Designing a minibinder against a But2 C-terminal domain-containing protein

The target is the Ubiquitin 3 binding protein But2 C-terminal domain-containing protein from Sordariomycetidae.

Target sequence: MQFTTIVLSVLSAAAAVSAAPAQQQKRACEVKYPNALGFPINFHISKDATSNVPNDISFTIPANARGPCSLVYQFPVGTPITTTGNPALNIKALDGPATGSIVGTATFVADGQLHTINSFACRTTMGFELSIAGEAGSVNFSEVQGTGLWMTYNC

Starting binder: MTAREFIKKVMDEKYGDYLTPEQEEIYVEYFYQLYKEKKITLEEFEAFVAADELPDELRLAYQKFRREYLKRR

The predicted pose of the binder on its target:
């Protein structure tokens, strides 16, 4: 006659996520800027009753990159972003297992904050299509290093 | 100077500080293909660069071209 009581330990994960995201970004993440953009640095994403003009963005990720590969954006305060109508964007995957699916949303604002759209398993080519999510709207901005979209990896 | 060399020179002069060589090359190949196919003139190319904007149909066609270009690499 024997009884073994197994006490399940409550896992208390100390979240690595802190109120100071800049420290995590400095220590952990490498950055990959886009391969190609609009013309050539200007994104012009628009939709109305008769037209729908999205914008592609893509990244070449090193073959030895450790995941996750995160798609992010940041627009410094004062960055020109011109919008009309509803500027909310859908982000659709152009390659990989989620090809053709909406994998995130964004509304670009020059608030100087880093925003994460989504995270993925790293692939050597990562392509996305940005389009107006609603019935009508437009977004126009310039993409340069440190302003706009990039990917992080090796975090 | 060949038409391709002219296209590259114009792209490099205006965008060389903003584009990697890889990014610039995709655009150079795209505009050179349009020129060879007689879909644009070099004057029209210069006007697009000066405006920082393409007509919608050329912008959509560029994105398809880029997807195919990157697959071949």
């Amino acid at each position: 006659m024997q009884f073994t009581t197994i006490v399940l330990s409550v896992l208390s994960a100390a979240a690595a996520v802190s109120a100071a995201p800049a420290q995590q970004q400095k220590r952990a993440c490498e950055v990959k800027y886009p391969n190609a953009l609009g013309f050539p640095i200007n994104f012009h994403i628009s939709k109305d009753a008769t037209s729908n003009v999205p914008n592609d963005i893509s990244f070449t990720i090193p073959a030895n990159a450790r995941g996750p590969c995160s798609l992010v954006y940041q627009f410094p305060v004062g960055t020109p972003i011109t919008t009309t109508g509803n500027p909310a964007l859908n982000i659709k995957a152009l390659d990989g297992p989620a090809t053709g699916s909406i994998v995130g949303t964004a509304t670009f604002v020059a608030d100087g904050q880093l925003h994460t759209i989504n995270s993925f398993a790293c692939r050597t080519t990562m392509g996305f299509e940005l389009s107006i999510a609603g019935e009508a709207g437009s977004v126009n901005f310039s993409e340069v290093q440190g302003t706009g979209l990039w990917m992080t990896y090796n975090c | 100077m060949t038409a391709r060399e002219f296209i590259k020179k114009v792209m490099d002069e205006k965008y060389g500080d903003y584009l990697t060589p890889e990014q610039e090359e995709i655009y150079v190949e795209y505009f050179y293909q349009l020129y060879k196919e007689k879909k644009i003139t070099l004057e029209e190319f210069e006007a697009f660069v000066a405006a920082d904007e393409l007509p919608d149909e050329l912008r959509l066609a560029y994105q398809k071209f880029r997807r195919e270009y990157l697959k071949r690499r």

All structures and binding effects described here come from computation, not experiment.

The first variant combines Gln63→Asn and Arg66→Leu in the binder's fourth helix, and the modelled interaction gets stronger. Asn63 keeps glutamine's hydrogen bonds to the backbone of target Pro54 and Asp56, though it no longer packs against Asn55. Leu66 rests on target Ala36, which arginine only grazed. A small nonpolar surface plausibly suits leucine, but either replacement could be responsible. Both enter the running best.

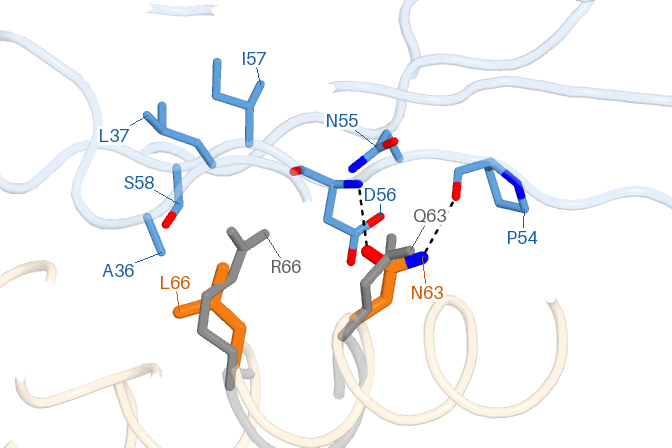
Gln63→Asn and Arg66→Leu near target Ala36, Pro54 and Asp56, with old side chains in gray, new ones in orange and target residues in blue. In every panel, a dashed line is a polar contact in that particular model; a bond that most other predictions lack is treated as absent in the text.

Arg59→Gln, in the same helix, is favored by the calculation and carries forward. Arginine hydrogen-bonded to target Ser46 and the His44 backbone, whereas glutamine keeps only the packing on Val53. Elsewhere, binder Tyr62 gains a hydrogen bond to the target Leu37 backbone, while binder Asn63 loses its bond to target Asp56. The smaller, neutral side chain may let the helix settle differently.

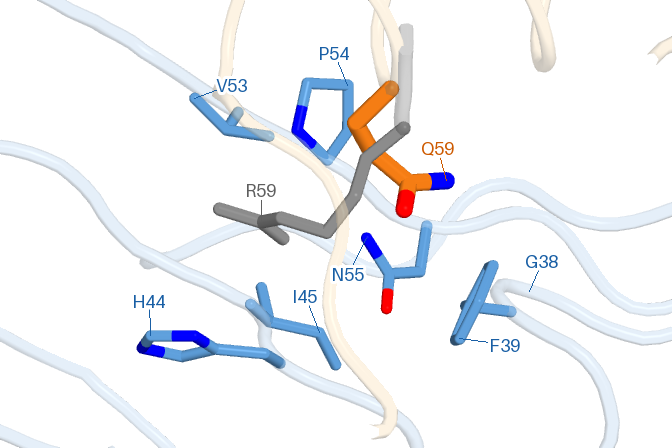
Arg59→Gln beside target His44, Val53 and Pro54.

With Leu19→Ala, in the loop after the binder's first helix, the predicted effect is neutral. Leucine packed on target Pro40, while alanine only brushes Ile41. New contacts from binder Glu22 and Gln23 to target Asn35 and Leu37 may offset this and the hydrogen bonds lost elsewhere. Leu19 stays.

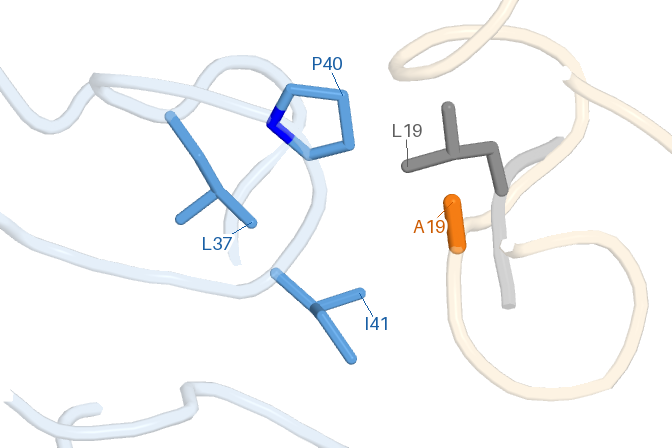
Leu19→Ala near target Pro40 and Ile41.

Glu53→Lys, in the loop before the fourth helix, outperforms the running best in silico and is kept. Glutamate hydrogen-bonded to target His44; lysine packs against it instead, and the backbone of binder Asp52 gains a hydrogen bond to that histidine. Lysine's long carbon chain may make a good resting surface for the ring, though the charge reversal could also matter.

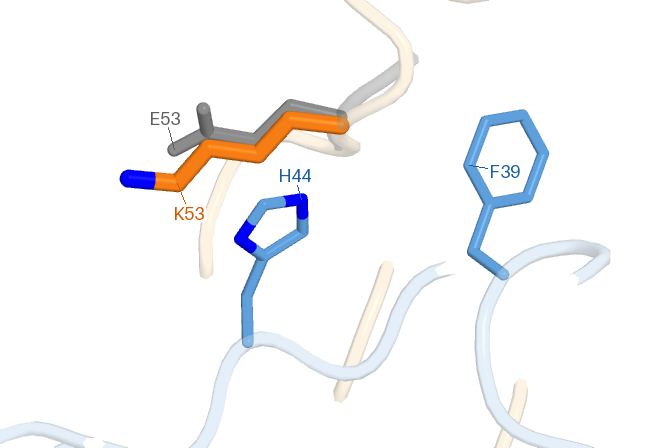
Glu53→Lys with target Phe39 and His44.

Leu70→Glu, late in the fourth helix, leaves the modelled interface about as good as before. Leucine had little contact with the target, while glutamate hydrogen-bonds to Ser58 and packs on Thr125. However, binder Arg67 loses its salt bridge to target Glu129, perhaps cancelling the gain. The replacement is not kept.

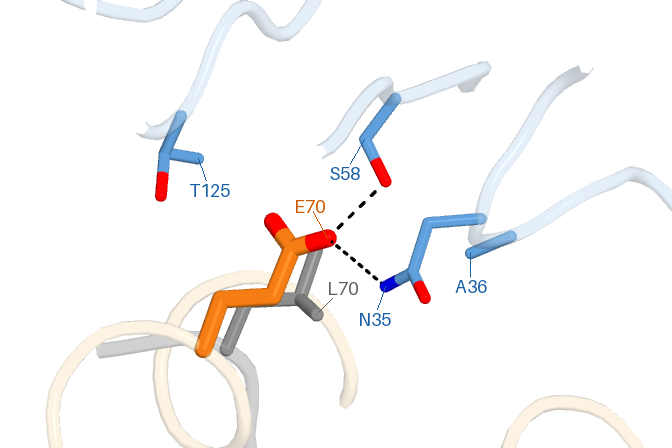
Leu70→Glu near target Ser58 and Thr125.

Gln23→Pro and Phe31→Tyr, both in the second helix, are together disfavored by the calculation. Proline packs along target Asn35 to Leu37 but cannot donate glutamine's hydrogen bond to the Pro34 backbone. Tyrosine loses phenylalanine's packing on target Phe39, and binder Tyr27 loses its bond to the Gly38 backbone. Any of these losses could contribute, and the pair is dropped.

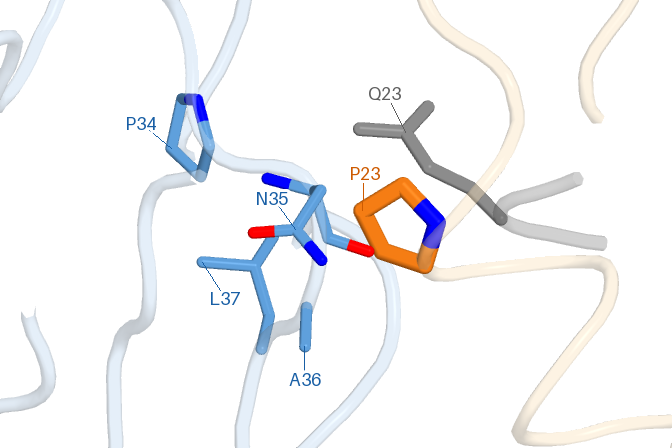
Gln23→Pro along target Pro34, Asn35, Ala36 and Leu37.

With Asn63→His, the modelled interaction gets much weaker. Histidine packs on target Asn55 and Asp56 and bonds to the Asp56 backbone, but gives up asparagine's hydrogen bond to the Pro54 backbone. Glutamine also made that bond, so a side-chain amide may fit this stretch better than a rigid ring. Asn63 remains.

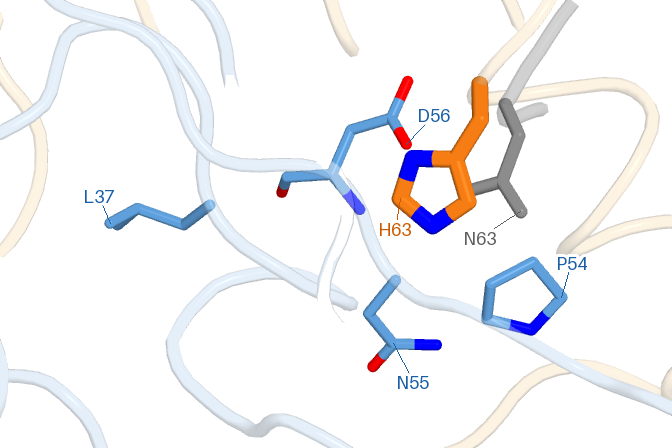
Asn63→His beside target Pro54, Asn55 and Asp56.

Gln59→Trp underperforms by a wide margin in silico and is discarded. Glutamine packed on target Val53, but the variant cannot be placed reliably on the target, so its contacts are unknown. Since flexible arginine was accommodated here, the bulk and rigidity of tryptophan are a plausible cause.

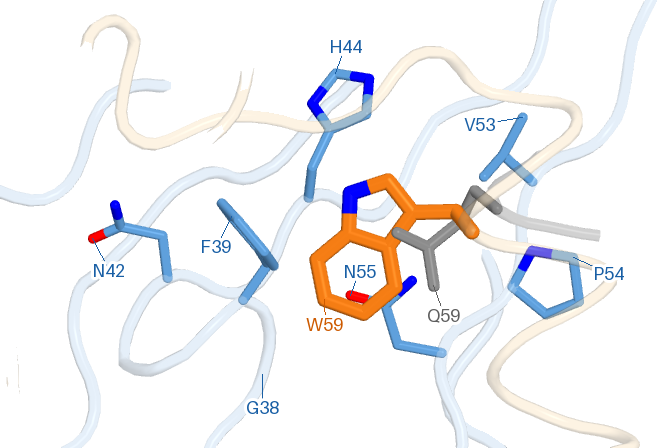
Gln59→Trp among target Phe39, His44 and Val53.

For Asp52→His with Gln59→His, the predicted effect is strongly negative. Binder Asp52 hydrogen-bonded to target Asn42 and, through its backbone, to His44, while Gln59 lay against Val53. No dependable binding arrangement emerges with the two histidines, and their effects cannot be separated. Neither is kept.

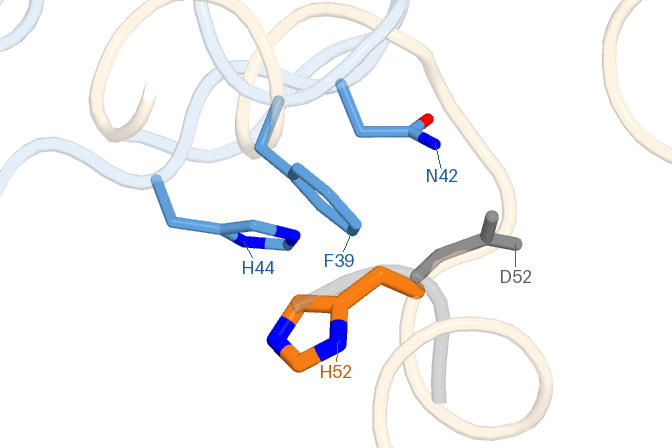
Asp52→His, laid onto the earlier design's pose, near target Asn42 and His44.

When Gln23→Ser is paired with Ile26→Phe in the second helix, the modelled interface deteriorates sharply. Serine bonds to the backbone of target Asn35 in place of Pro34, and phenylalanine finds no lasting contact where isoleucine skimmed Asn35 and Ala36. These modest shifts do not explain so large a drop. The running best stands.

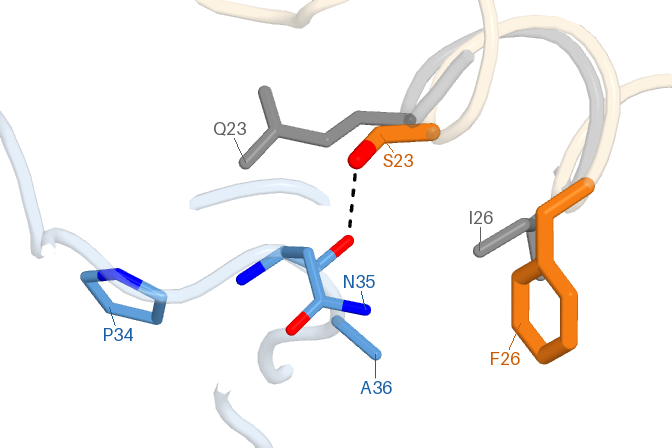
Gln23→Ser and Ile26→Phe near target Pro34, Asn35 and Ala36.

Met11→Phe, in the first helix, performs about the same in silico. Methionine packed on target Pro40, and phenylalanine reaches both Pro40 and Phe39. This nonpolar patch seems to accept either side chain without rewarding the extra contact, so Met11 stays.

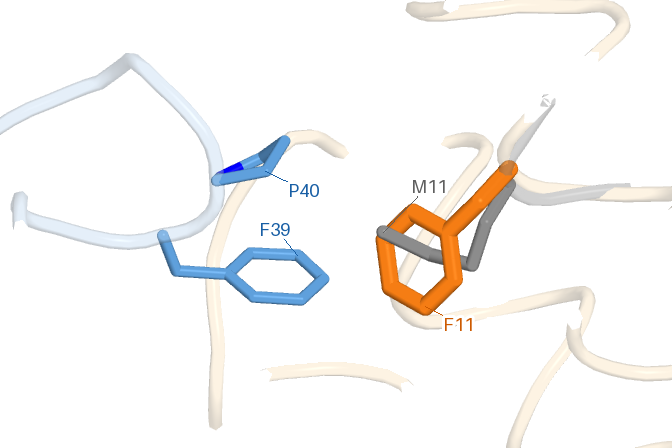
Met11→Phe against target Phe39 and Pro40.

Asp52→Leu is heavily disfavored by the calculation and is set aside. Aspartate sat against target Asn42 and His44; with leucine, the binder's placement becomes uncertain. This replacement comes alone, so it shows that the position is sensitive. Leucine is similar in size but has no polar tip, suggesting that aspartate's polarity or its influence on loop shape matters.

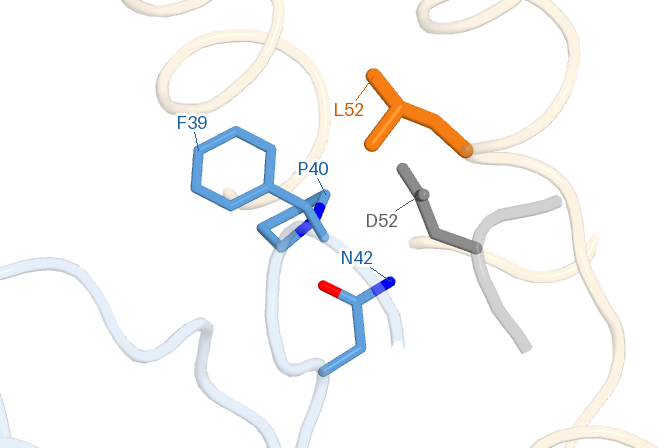
Asp52→Leu beside target Phe39, Pro40 and Asn42.

With Phe31→Ile and Leu70→Asn, the modelled interface improves, and both join the running best. Isoleucine loses the steady packing on target Phe39. Asparagine hydrogen-bonds to target Ser58 and packs on Thr125, and binder Asn63 regains its bond to the target Asp56 backbone. Asn70 makes the contacts glutamate made without costing the Arg67 salt bridge. That is a possible advantage, but neither replacement is tested alone.

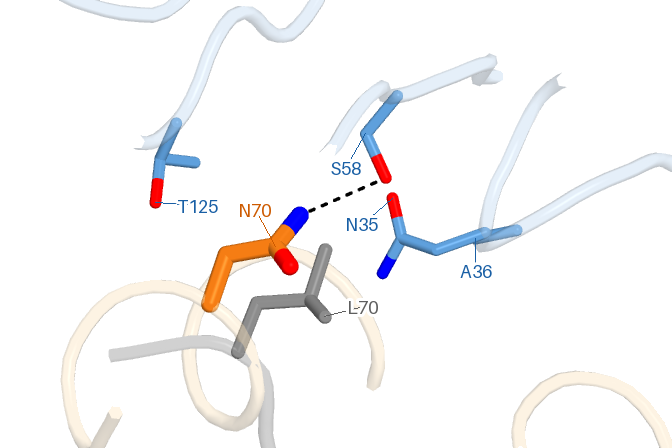
Leu70→Asn near target Asn35, Ser58 and Thr125.

Asp52→Phe together with Arg72→Lys makes the modelled interaction far weaker, and both are dropped. Aspartate contacted target Asn42 and His44, whereas Arg72, near the binder's end, had no regular partner. The variant yields no trustworthy arrangement. Given the leucine result, position 52 is the likelier cause.

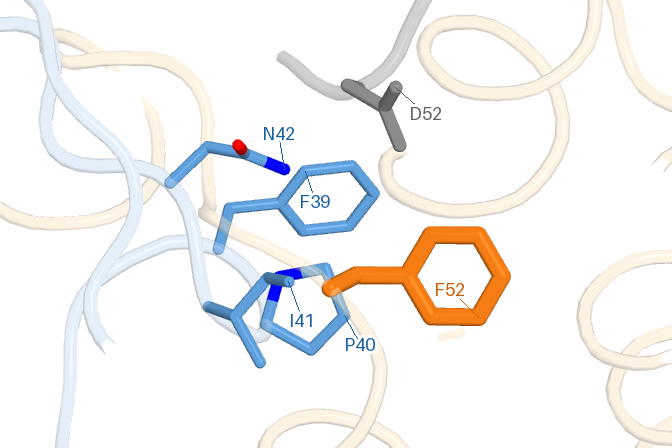
Asp52→Phe, laid onto the earlier design's pose, near target Phe39, Pro40 and Asn42.

The calculation is indifferent to Val49→Trp in the third helix combined with Arg67→Gly in the fourth. Tryptophan packs on target Phe39 and Pro40, where valine only grazed Phe39. Glycine gives up arginine's salt bridges to target Asp56 and Glu129 and its packing on Leu94. A gain may be balancing a loss, or neither may matter much. The running best is unchanged.

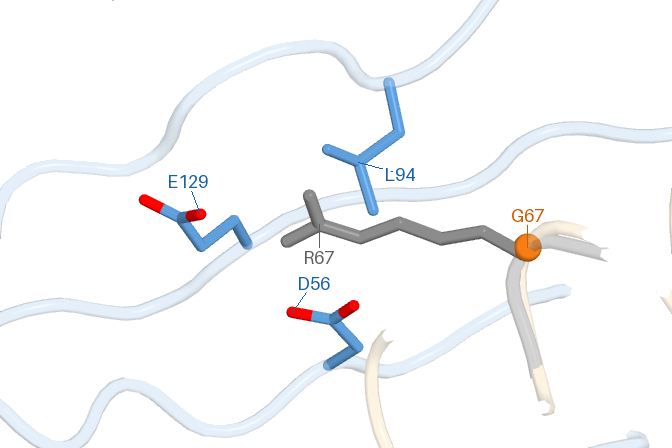
Arg67→Gly with target Asp56, Leu94 and Glu129.

For Tyr27→Gln, in the second helix, the predicted effect is positive, and the replacement is kept. Glutamine preserves tyrosine's packing on target Phe39 and Pro40 while hydrogen-bonding to the backbone of Gly38 and Pro40. Binder Val49 also settles onto target Phe39, and binder Asn70 bonds to Asn35. A slim, flexible amide probably reaches this loop's backbone more easily than tyrosine's hydroxyl.

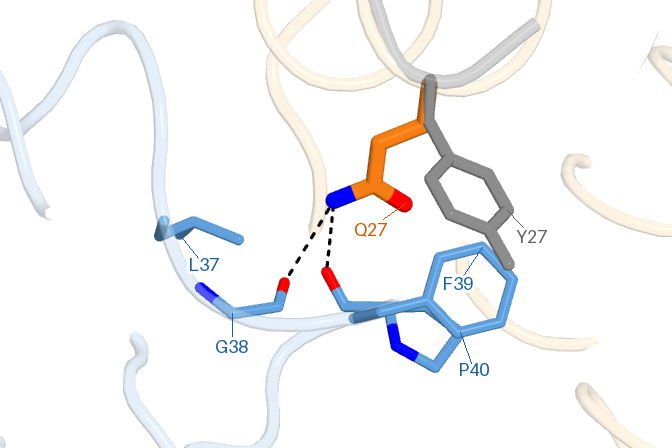
Tyr27→Gln along target Gly38, Phe39 and Pro40.

That variant is the best overall, with a confidently modelled interface and much stronger predicted binding than the start. It carries Tyr27→Gln, Phe31→Ile, Glu53→Lys, Arg59→Gln, Gln63→Asn, Arg66→Leu and Leu70→Asn.

Final binder: MTAREFIKKVMDEKYGDYLTPEQEEIQVEYIYQLYKEKKITLEEFEAFVAADKLPDELQLAYNKFLREYNKRR

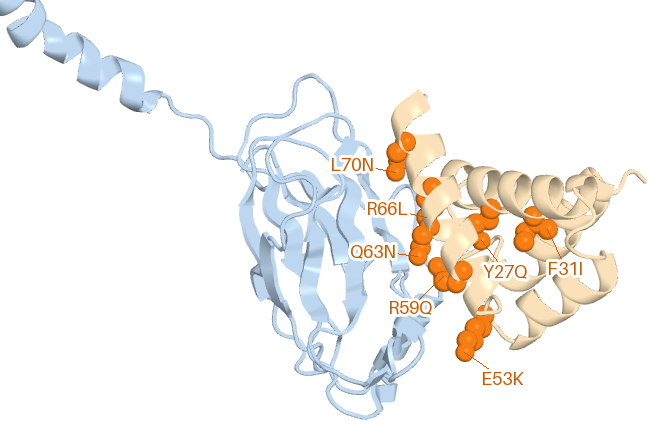
The final complex, with the target in pale blue, the binder in pale orange and side chains that differ from the start as orange spheres.

Against this target, the predictions favor amides that reach exposed backbone, supported by nonpolar packing. On the target loop from Pro34 to Ile41, binder Gln23 and Gln27 supply hydrogen bonds, joined by Tyr62. Binder Met11, Tyr15 and Leu19 cover target Pro40, while Ile31, Val49 and Leu54 surround Phe39 in the final model and Leu66 rests on Ala36. Adding aromatic bulk at binder positions 11 or 49 brings no clear predicted benefit in the variants tried.

At target Asn42 and His44, the predictions favor keeping binder Asp52, with lysine next to it at 53. Along target Val53 to Ser58, they favor neutral amides in the fourth helix: Gln59, Asn63 and Asn70, although the last two arrive with other replacements. Binder Arg67 pairs with target Asp56 and Glu129, but is not shown to be essential. The clearest things to avoid are leucine at binder position 52, tryptophan at 59 and histidine at 63. Rings at 52 and proline or serine at 23 are also suspect, though they appear only in paired replacements.